# Mutating a nanobody against a bacterial carrier domain-containing protein

The target, a bacterial carrier domain-containing protein or one domain of it: MKRLCSLVAETLGIDANAVGPKTGPGNPPKWDSLAHIQLVAVIEETYGVQMSTEEIVNLQCVSDIATLLQEKGASID

The starting binder, a 123-residue nanobody: QVQLVESGGGLVQAGGSLRLSCAASGFTDRILLMGWYRQAPGKEREFVAAITRRSGNTYYADSVKGRFTISRDNAKNTVYLQMNSLKPEDTAVYYCAVRTQDTDDPTKLFNYWGQGTQVTVSS

Predicted structure:
Amino acid sequence: MKRLCSLVAETLGIDANAVGPKTGPGNPPKWDSLAHIQLVAVIEETYGVQMSTEEIVNLQCVSDIATLLQEKGASID
Amino acid sequence: QVQLVESGGGLVQAGGSLRLSCAASGFTDRILLMGWYRQAPGKEREFVAAITRRSGNTYYADSVKGRFTISRDNAKNTVYLQMNSLKPEDTAVYYCAVRTQDTDDPTKLFNYWGQGTQVTVSS
């Protein structure tokens, strides 16, 4: 969880302490559609996974990303 | 040395098609994302399309959805932009761009770009 939140904070250009499990697209506002594309690419390469378009549009928060990564066999710890 | 070489630009009539190519070479770090942006005279650069290297997920600006198709060939480190139903407002210099994993500014969508190729659409 901590690694994933740090990755999100780096991509968004915000303080790591401002990113938690409930942080998601639109909150903060910097997490817009282009930032979302960027995050997807970074996460896929960092964790060695592939996400479908449907999975990507259904992500509502960092916790959803963590769950999806674990379902795909990635270690988020 | 790192290179992004665009080709396929030119002059075409409205309603026509062009296919842009961009070959990436000399990259020692992993490319995460490849794409295109464009800039018309007197305007700011505009995002056109991107494709994720790993999953091949594609993203388009609203102005080009349904008309442009981005694709890639990972074996050749090449990205393509098929541009159909071209309009005069598509006239711009089109820049190939990539995002690498080792970027020094992770807030930027792309961190390398080419010299650009001119696309001119006449009415």
């Amino acid at each position: 969880m901590k690694r994933l939140c740090s990755l999100v904070a780096e991509t968004l250009g915000i303080d790591a302490n401002a990113v938690g499990p409930k942080t998601g697209p639109g909150n903060p506002p910097k997490w817009d559609s282009l930032a979302h594309i960027q995050l997807v690419a970074v996460i896929e390469e960092t964790y060695g996974v592939q996400m479908s378009t449907e999975e990507i549009v259904n992500l509502q928060c960092v916790s959803d990303i963590a769950t999806l990564l674990q379902e795909k066999g990635a270690s988020i710890d | 040395q790192v290179q992004l070489v665009e080709s396929g630009g030119g002059l075409v009539q409205a309603g026509g098609s062009l296919r842009l190519s961009c070959a990436a070479s000399g990259f020692t770090d992993r490319i995460l994302l490849m794409g295109w942006y464009r800039q018309a005279p007197g305007k700011e650069r505009e995002f056109v399309a991107a494709i994720t290297r790993r999953s091949g997920n594609t993203y388009y600006a609203d102005s080009v959805k349904g008309r442009f198709t981005i694709s890639r060939d990972n074996a050749k480190n090449t990205v393509y932009l098929q541009m159909n139903s071209l309009k005069p407002e598509d006239t711009a210099v089109y820049y190939c761009a990539v995002r690498t994993q080792d970027t020094d500014d992770p807030t930027k969508l792309f961190n390398y770009w080419g010299q650009g190729t001119q696309v001119t659409v006449s009415s």

The site centres on a helical stretch of the target, where nonpolar Leu34, Ile37, Ala41 and Val42 lie beside polar Gln38 and acidic Glu44 and Glu45. The binder's loops CDR1 and CDR2 cover the middle and the acidic end, while CDR3 meets Gln38. Numbering is sequential along each chain and follows no antibody scheme.

Every structure and binding effect described here is computed, not measured. Each mutant is made from the working design, the best binder so far, and compared with it.

## Thr52 to Arg

Thr52, in CDR2, rests against target Ala41. The mutant scores below the starting design. It has no reliable placement on the target, perhaps because arginine is too long for this spot.

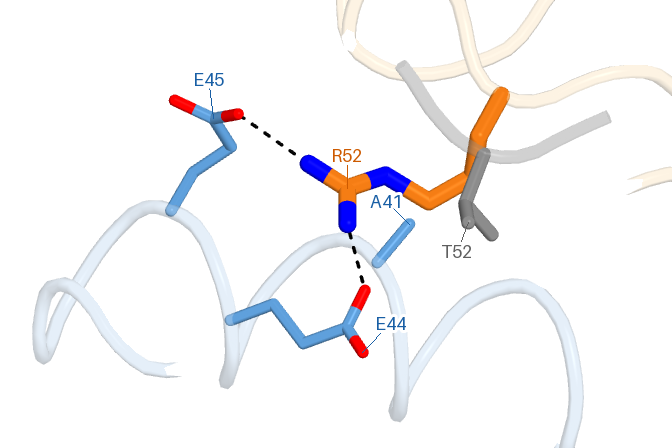
Thr52 to Arg near Ala41, Glu44 and Glu45, with the old side chain gray, the new one orange and target residues blue. Here and below, any dashes link polar atoms that lie close in one sampled model; the text goes by what most predictions agree on, which may be fewer bonds.

## Pro106 to Gly

Pro106, in CDR3, touches target Glu10, and its backbone hydrogen-bonds to Gln38. Glycine is predicted to weaken binding greatly. No convincing complex emerges; proline's rigid ring may be needed to shape the loop.

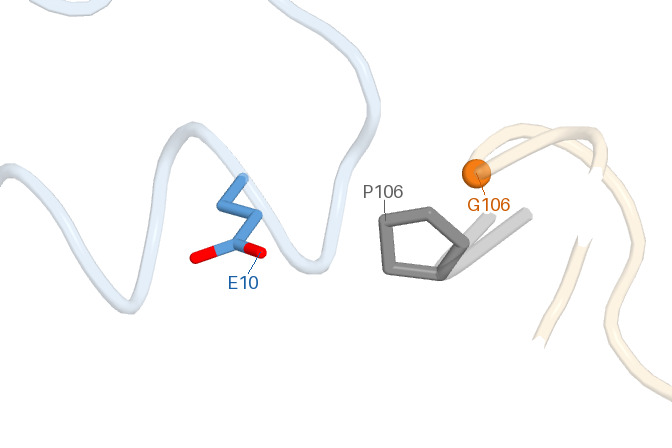
Pro106 to Gly beside target Glu10.

## Ser55 to Arg

Ser55, in CDR2, hydrogen-bonds to target Glu44 and touches Gln50. With arginine, the modelled interaction gets much weaker. The binder's position becomes uncertain, suggesting that a compact fit matters more here than a charge opposite to that of Glu44.

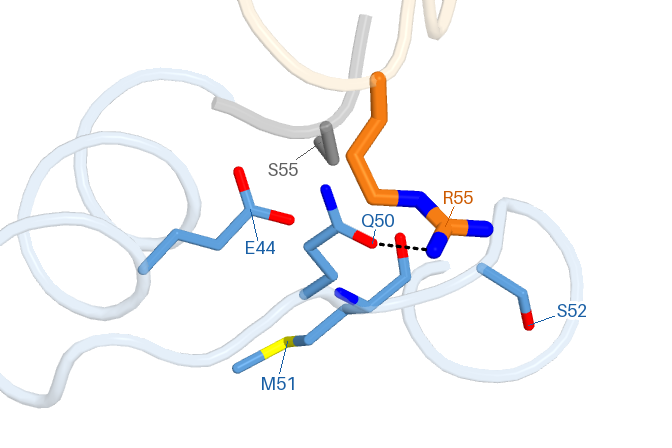
Ser55 to Arg near target Glu44 and Gln50.

## Thr52 to Ile

Isoleucine replaces the threonine lying against target Ala41. This mutant is predicted to bind more tightly and becomes the working design. Ile52 reaches both Val40 and Ala41, and the backbone of binder Ser55 gains a hydrogen bond to target Glu44. Isoleucine keeps threonine's branched shape but lacks its hydroxyl, which probably suits this nonpolar patch.

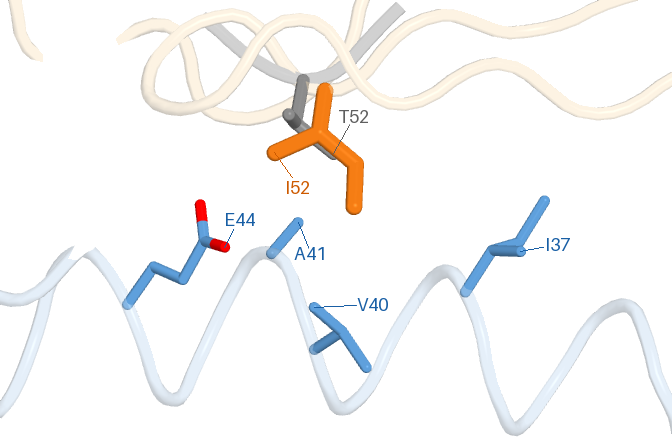
Thr52 to Ile near target Ile37, Val40 and Ala41.

## Thr107 to Asp

Thr107, in CDR3, only grazes target Glu10 through Gly13, and Gln38. The mutant scores far below the working design. Asp107 forms a salt bridge with target Lys30, but binder Pro106 leaves Glu10 and CDR2 loses hydrogen bonds. A negative charge near Glu10 may cost more than the bridge returns.

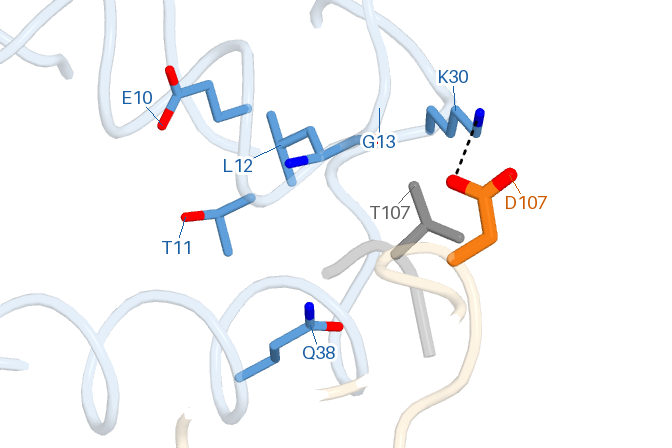
Thr107 to Asp near target Glu10, Lys30 and Gln38.

## Thr100 to Gly

Thr100, in CDR3, makes no lasting contact with the target. Glycine is predicted to be harmless but offers no clear gain, so threonine stays. The new residue makes no steady contact either, which probably explains the tolerance.

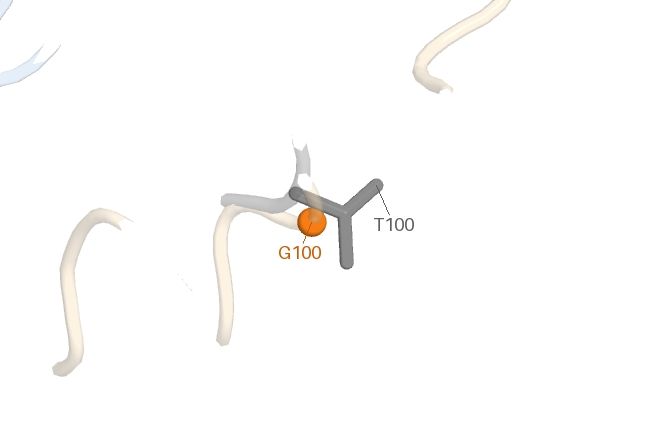
Thr100 to Gly, with no target residue close enough to draw.

## Ile52 to Asn

Ile52 covers target Val40 and Ala41. Asparagine is predicted to weaken binding. It hydrogen-bonds to target Glu44, while binder Ser55 loses its own bonds to that residue. The mutation seems to give up nonpolar packing merely to change Glu44's partner.

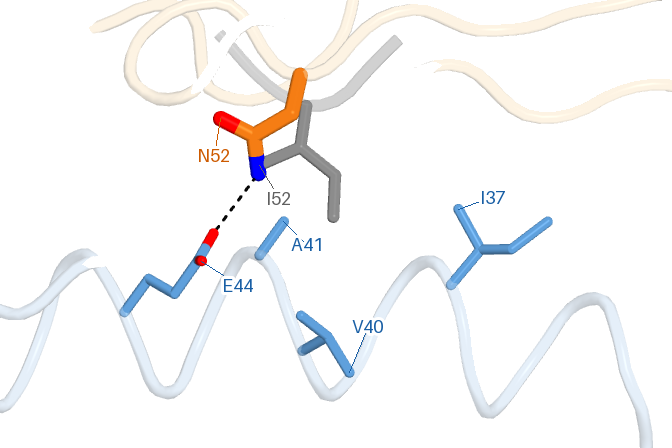
Ile52 to Asn near target Val40, Ala41 and Glu44.

## Arg99 to Ile

Arg99, in CDR3, brushes target Gln38 and Val42. Isoleucine is predicted to be very harmful. The mutant finds no dependable binding position, an effect that arginine's light contacts do not explain.

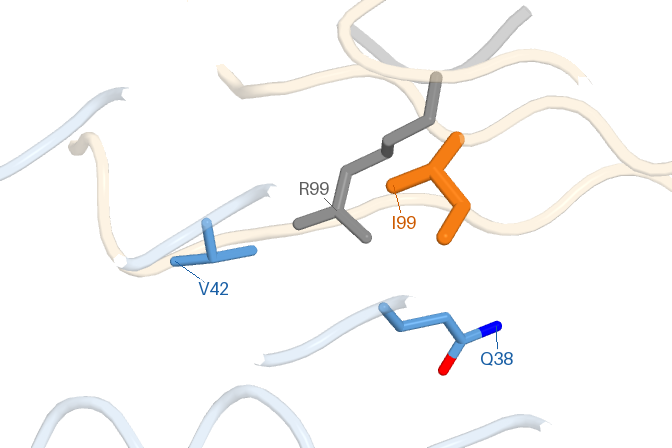
Arg99 to Ile near target Gln38 and Val42.

## Arg54 to Tyr

Arg54, in CDR2, lies along target Glu44, forms a salt bridge with Glu45 and hydrogen-bonds to the Gly48 and Val49 backbone. The modelled interaction gets far weaker with tyrosine, and the arrangement of the complex is left in doubt. A neutral ring presumably cannot replace arginine's charge and hydrogen-bond donors.

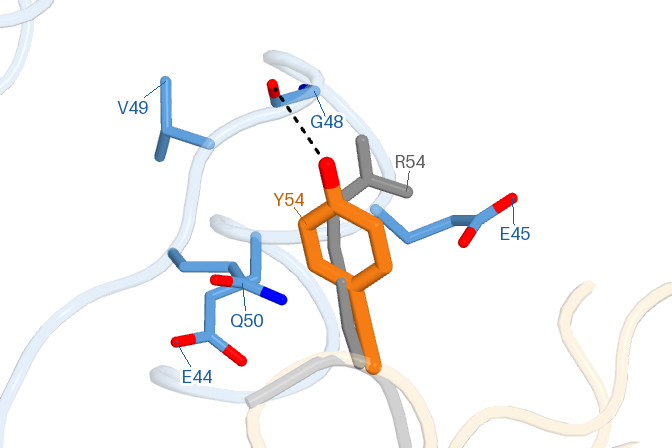
Arg54 to Tyr near target Glu45, Gly48 and Val49.

## Asp29 to Phe

Asp29, in CDR1, has no steady partner on the target. The mutant scores below the working design. Phe29 finds no partner either, yet the binder shifts: its Arg99 bonds to the backbone of target Glu10 and Thr11, while its Ile52 loses Val40. The effect is probably indirect, through loop shape.

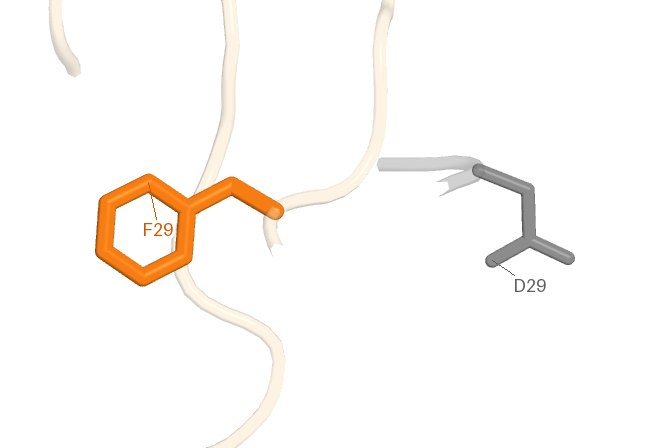
Asp29 to Phe, with the old binder laid onto the new pose and no target residue near enough to draw.

## Ile52 to Tyr

An aromatic ring replaces the isoleucine touching target Val40 and Ala41. The mutant is predicted to bind much more weakly. It cannot be placed with confidence, likely because tyrosine is too bulky to sit against the helix.

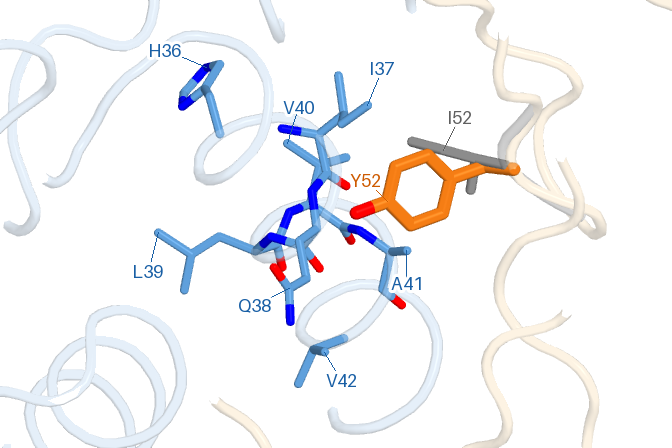
Ile52 to Tyr, laid onto the earlier design's pose, beside target His36 through Val42.

## Arg99 to Tyr

Arg99 makes only glancing contact with target Gln38 and Val42. Tyrosine is predicted to be harmful. It settles against Gln38, but binder Pro106 loses its hydrogen bond there and its contact with Glu10, so the ring may displace CDR3.

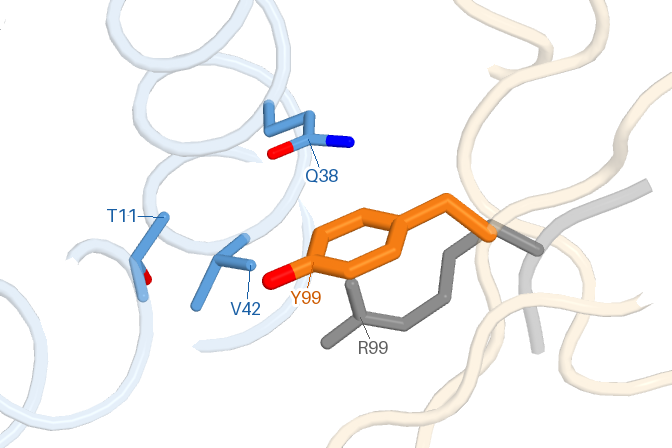
Arg99 to Tyr near target Thr11, Gln38 and Val42.

## Asn111 to Asp

Asn111, in CDR3, has no consistent target contact. The mutant scores about level with the working design and is not kept. Asp111 also lacks a partner, so its charge probably matters little to the interface.

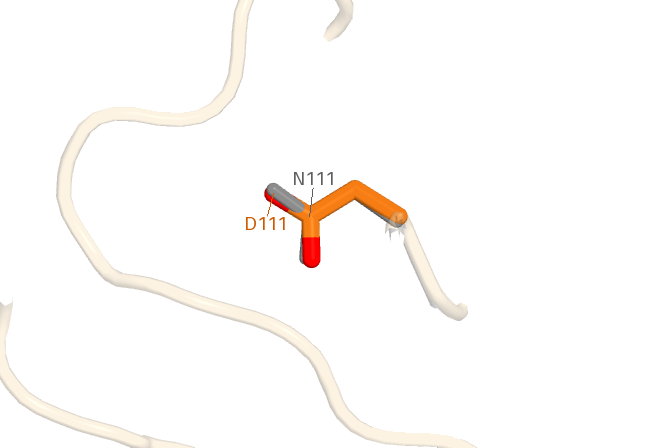
Asn111 to Asp, with no target residue within drawing range.

## Leu33 to His

Leu33, in CDR1, lightly touches target Ile37 and Ala41. Histidine is predicted to weaken binding sharply. It meets Gln38 instead, and the binder shifts, drawing its Ile52 off target Val40 and its Arg54 off Gly48. A polar ring seems poorly suited to this nonpolar surface.

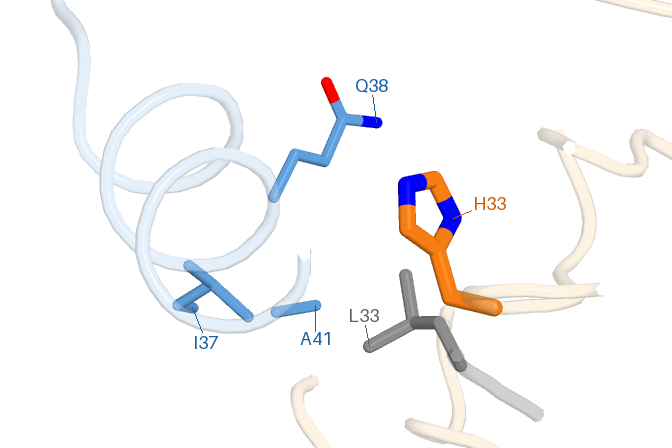
Leu33 to His near target Ile37, Gln38 and Ala41.

## Asp29 to Tyr

Tyrosine replaces Asp29, which holds no steady target contact. The mutant scores far below the working design. Tyr29 gains no contact, but the binder moves and its Ser55 loses its hydrogen bonds to target Glu44. Both aromatic residues tried here may reshape CDR1, though the contacts do not show why tyrosine costs more.

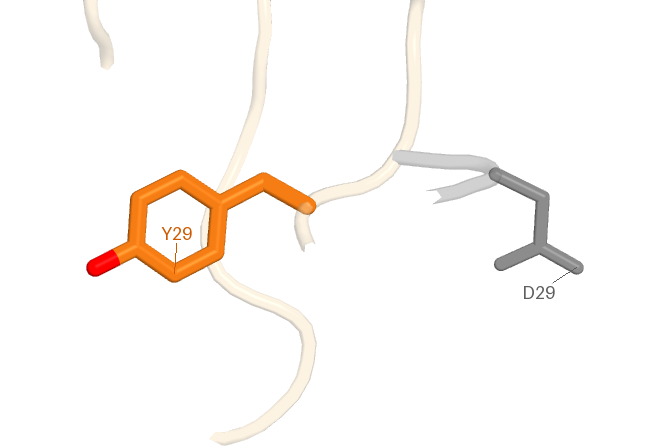
Asp29 to Tyr, with the old binder laid onto the new pose and no target residue near enough to draw.

## Arg99 to Gln

Glutamine replaces the arginine that skims target Gln38 and Val42. The modelled interaction gets much weaker. Gln99 lies against Gln38, which loses its hydrogen bonds to the backbone of binder Pro106 and Lys108. Since aliphatic, aromatic and polar replacements all score lower, arginine's length or charge may help organize CDR3.

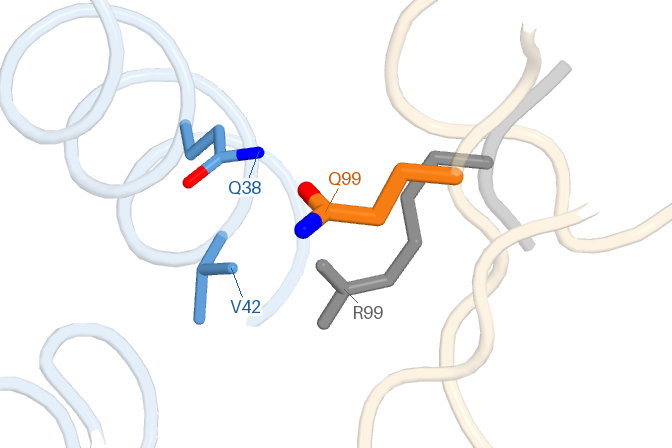
Arg99 to Gln near target Gln38 and Val42.

## Asn57 to Phe

Asn57, in CDR2, hydrogen-bonds to target Thr53 and the Met51 backbone, and touches Ile56. Phenylalanine is predicted to strengthen binding and joins Ile52 in the working design. Its ring nestles against target Ile37, Thr53, Ile56 and Val57, and binder Arg53 gains a salt bridge with Glu45. Burying this largely nonpolar patch apparently outweighs the lost hydrogen bonds.

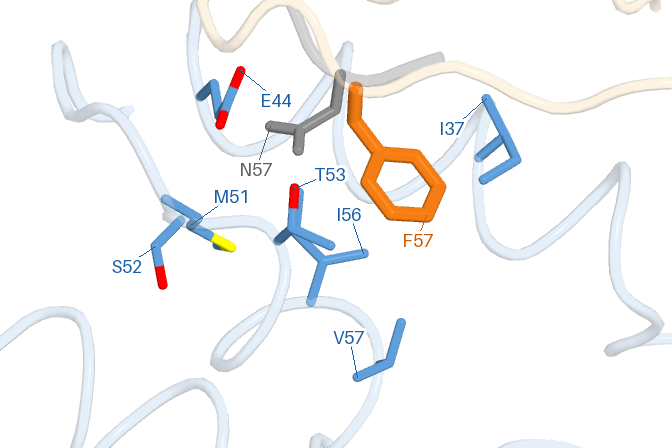
Asn57 to Phe near target Ile37, Thr53, Ile56 and Val57.

## Ile52 to Tyr, alongside Phe57

Ile52 now contacts target Ile37 as well as Val40 and Ala41. The tyrosine mutant is predicted to bind far more weakly. Again no trustworthy complex appears, consistent with too little room for a ring.

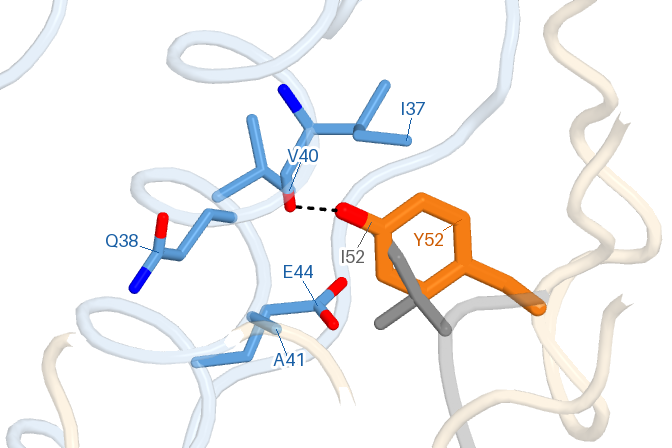
Ile52 to Tyr near target Ile37, Val40 and Ala41.

## The design with Thr52 to Ile and Asn57 to Phe

The best design overall carries these two mutations. It scores far above the starting nanobody, and its interface is predicted with confidence.

Its sequence: QVQLVESGGGLVQAGGSLRLSCAASGFTDRILLMGWYRQAPGKEREFVAAIIRRSGFTYYADSVKGRFTISRDNAKNTVYLQMNSLKPEDTAVYYCAVRTQDTDDPTKLFNYWGQGTQVTVSS

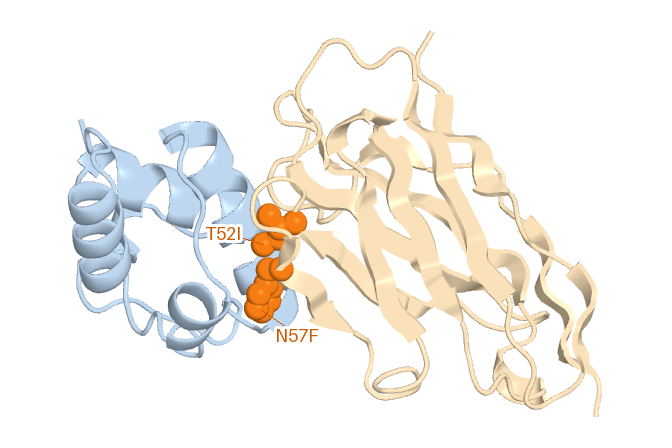
The final complex, with the target pale blue, the binder pale orange, and Ile52 and Phe57 as orange spheres.

## What this target wants from a binder

The predictions favor nonpolar side chains sized to the surface: isoleucine at binder position 52 over target Ile37, Val40 and Ala41, and phenylalanine at 57 against Ile37, Thr53, Ile56 and Val57. Binder Leu32, Leu33, Phe47 and Tyr59 extend this packing along the helix.

At the acidic end, they favor arginines at binder positions 30, 53 and 54 for target Glu45, and a small hydrogen-bonding serine at 55 for Glu44. In CDR3, they favor keeping Arg99, Pro106 and Thr107, which may hold the loop's backbone against target Gln38.

The mutations predicted to be harmful, and so best avoided, include bulky or polar residues at binder position 52, histidine at 33, aromatics at 29 or 54, arginine at 55 and aspartate at 107. In these models, a new hydrogen bond or salt bridge does not pay when established contacts are lost elsewhere.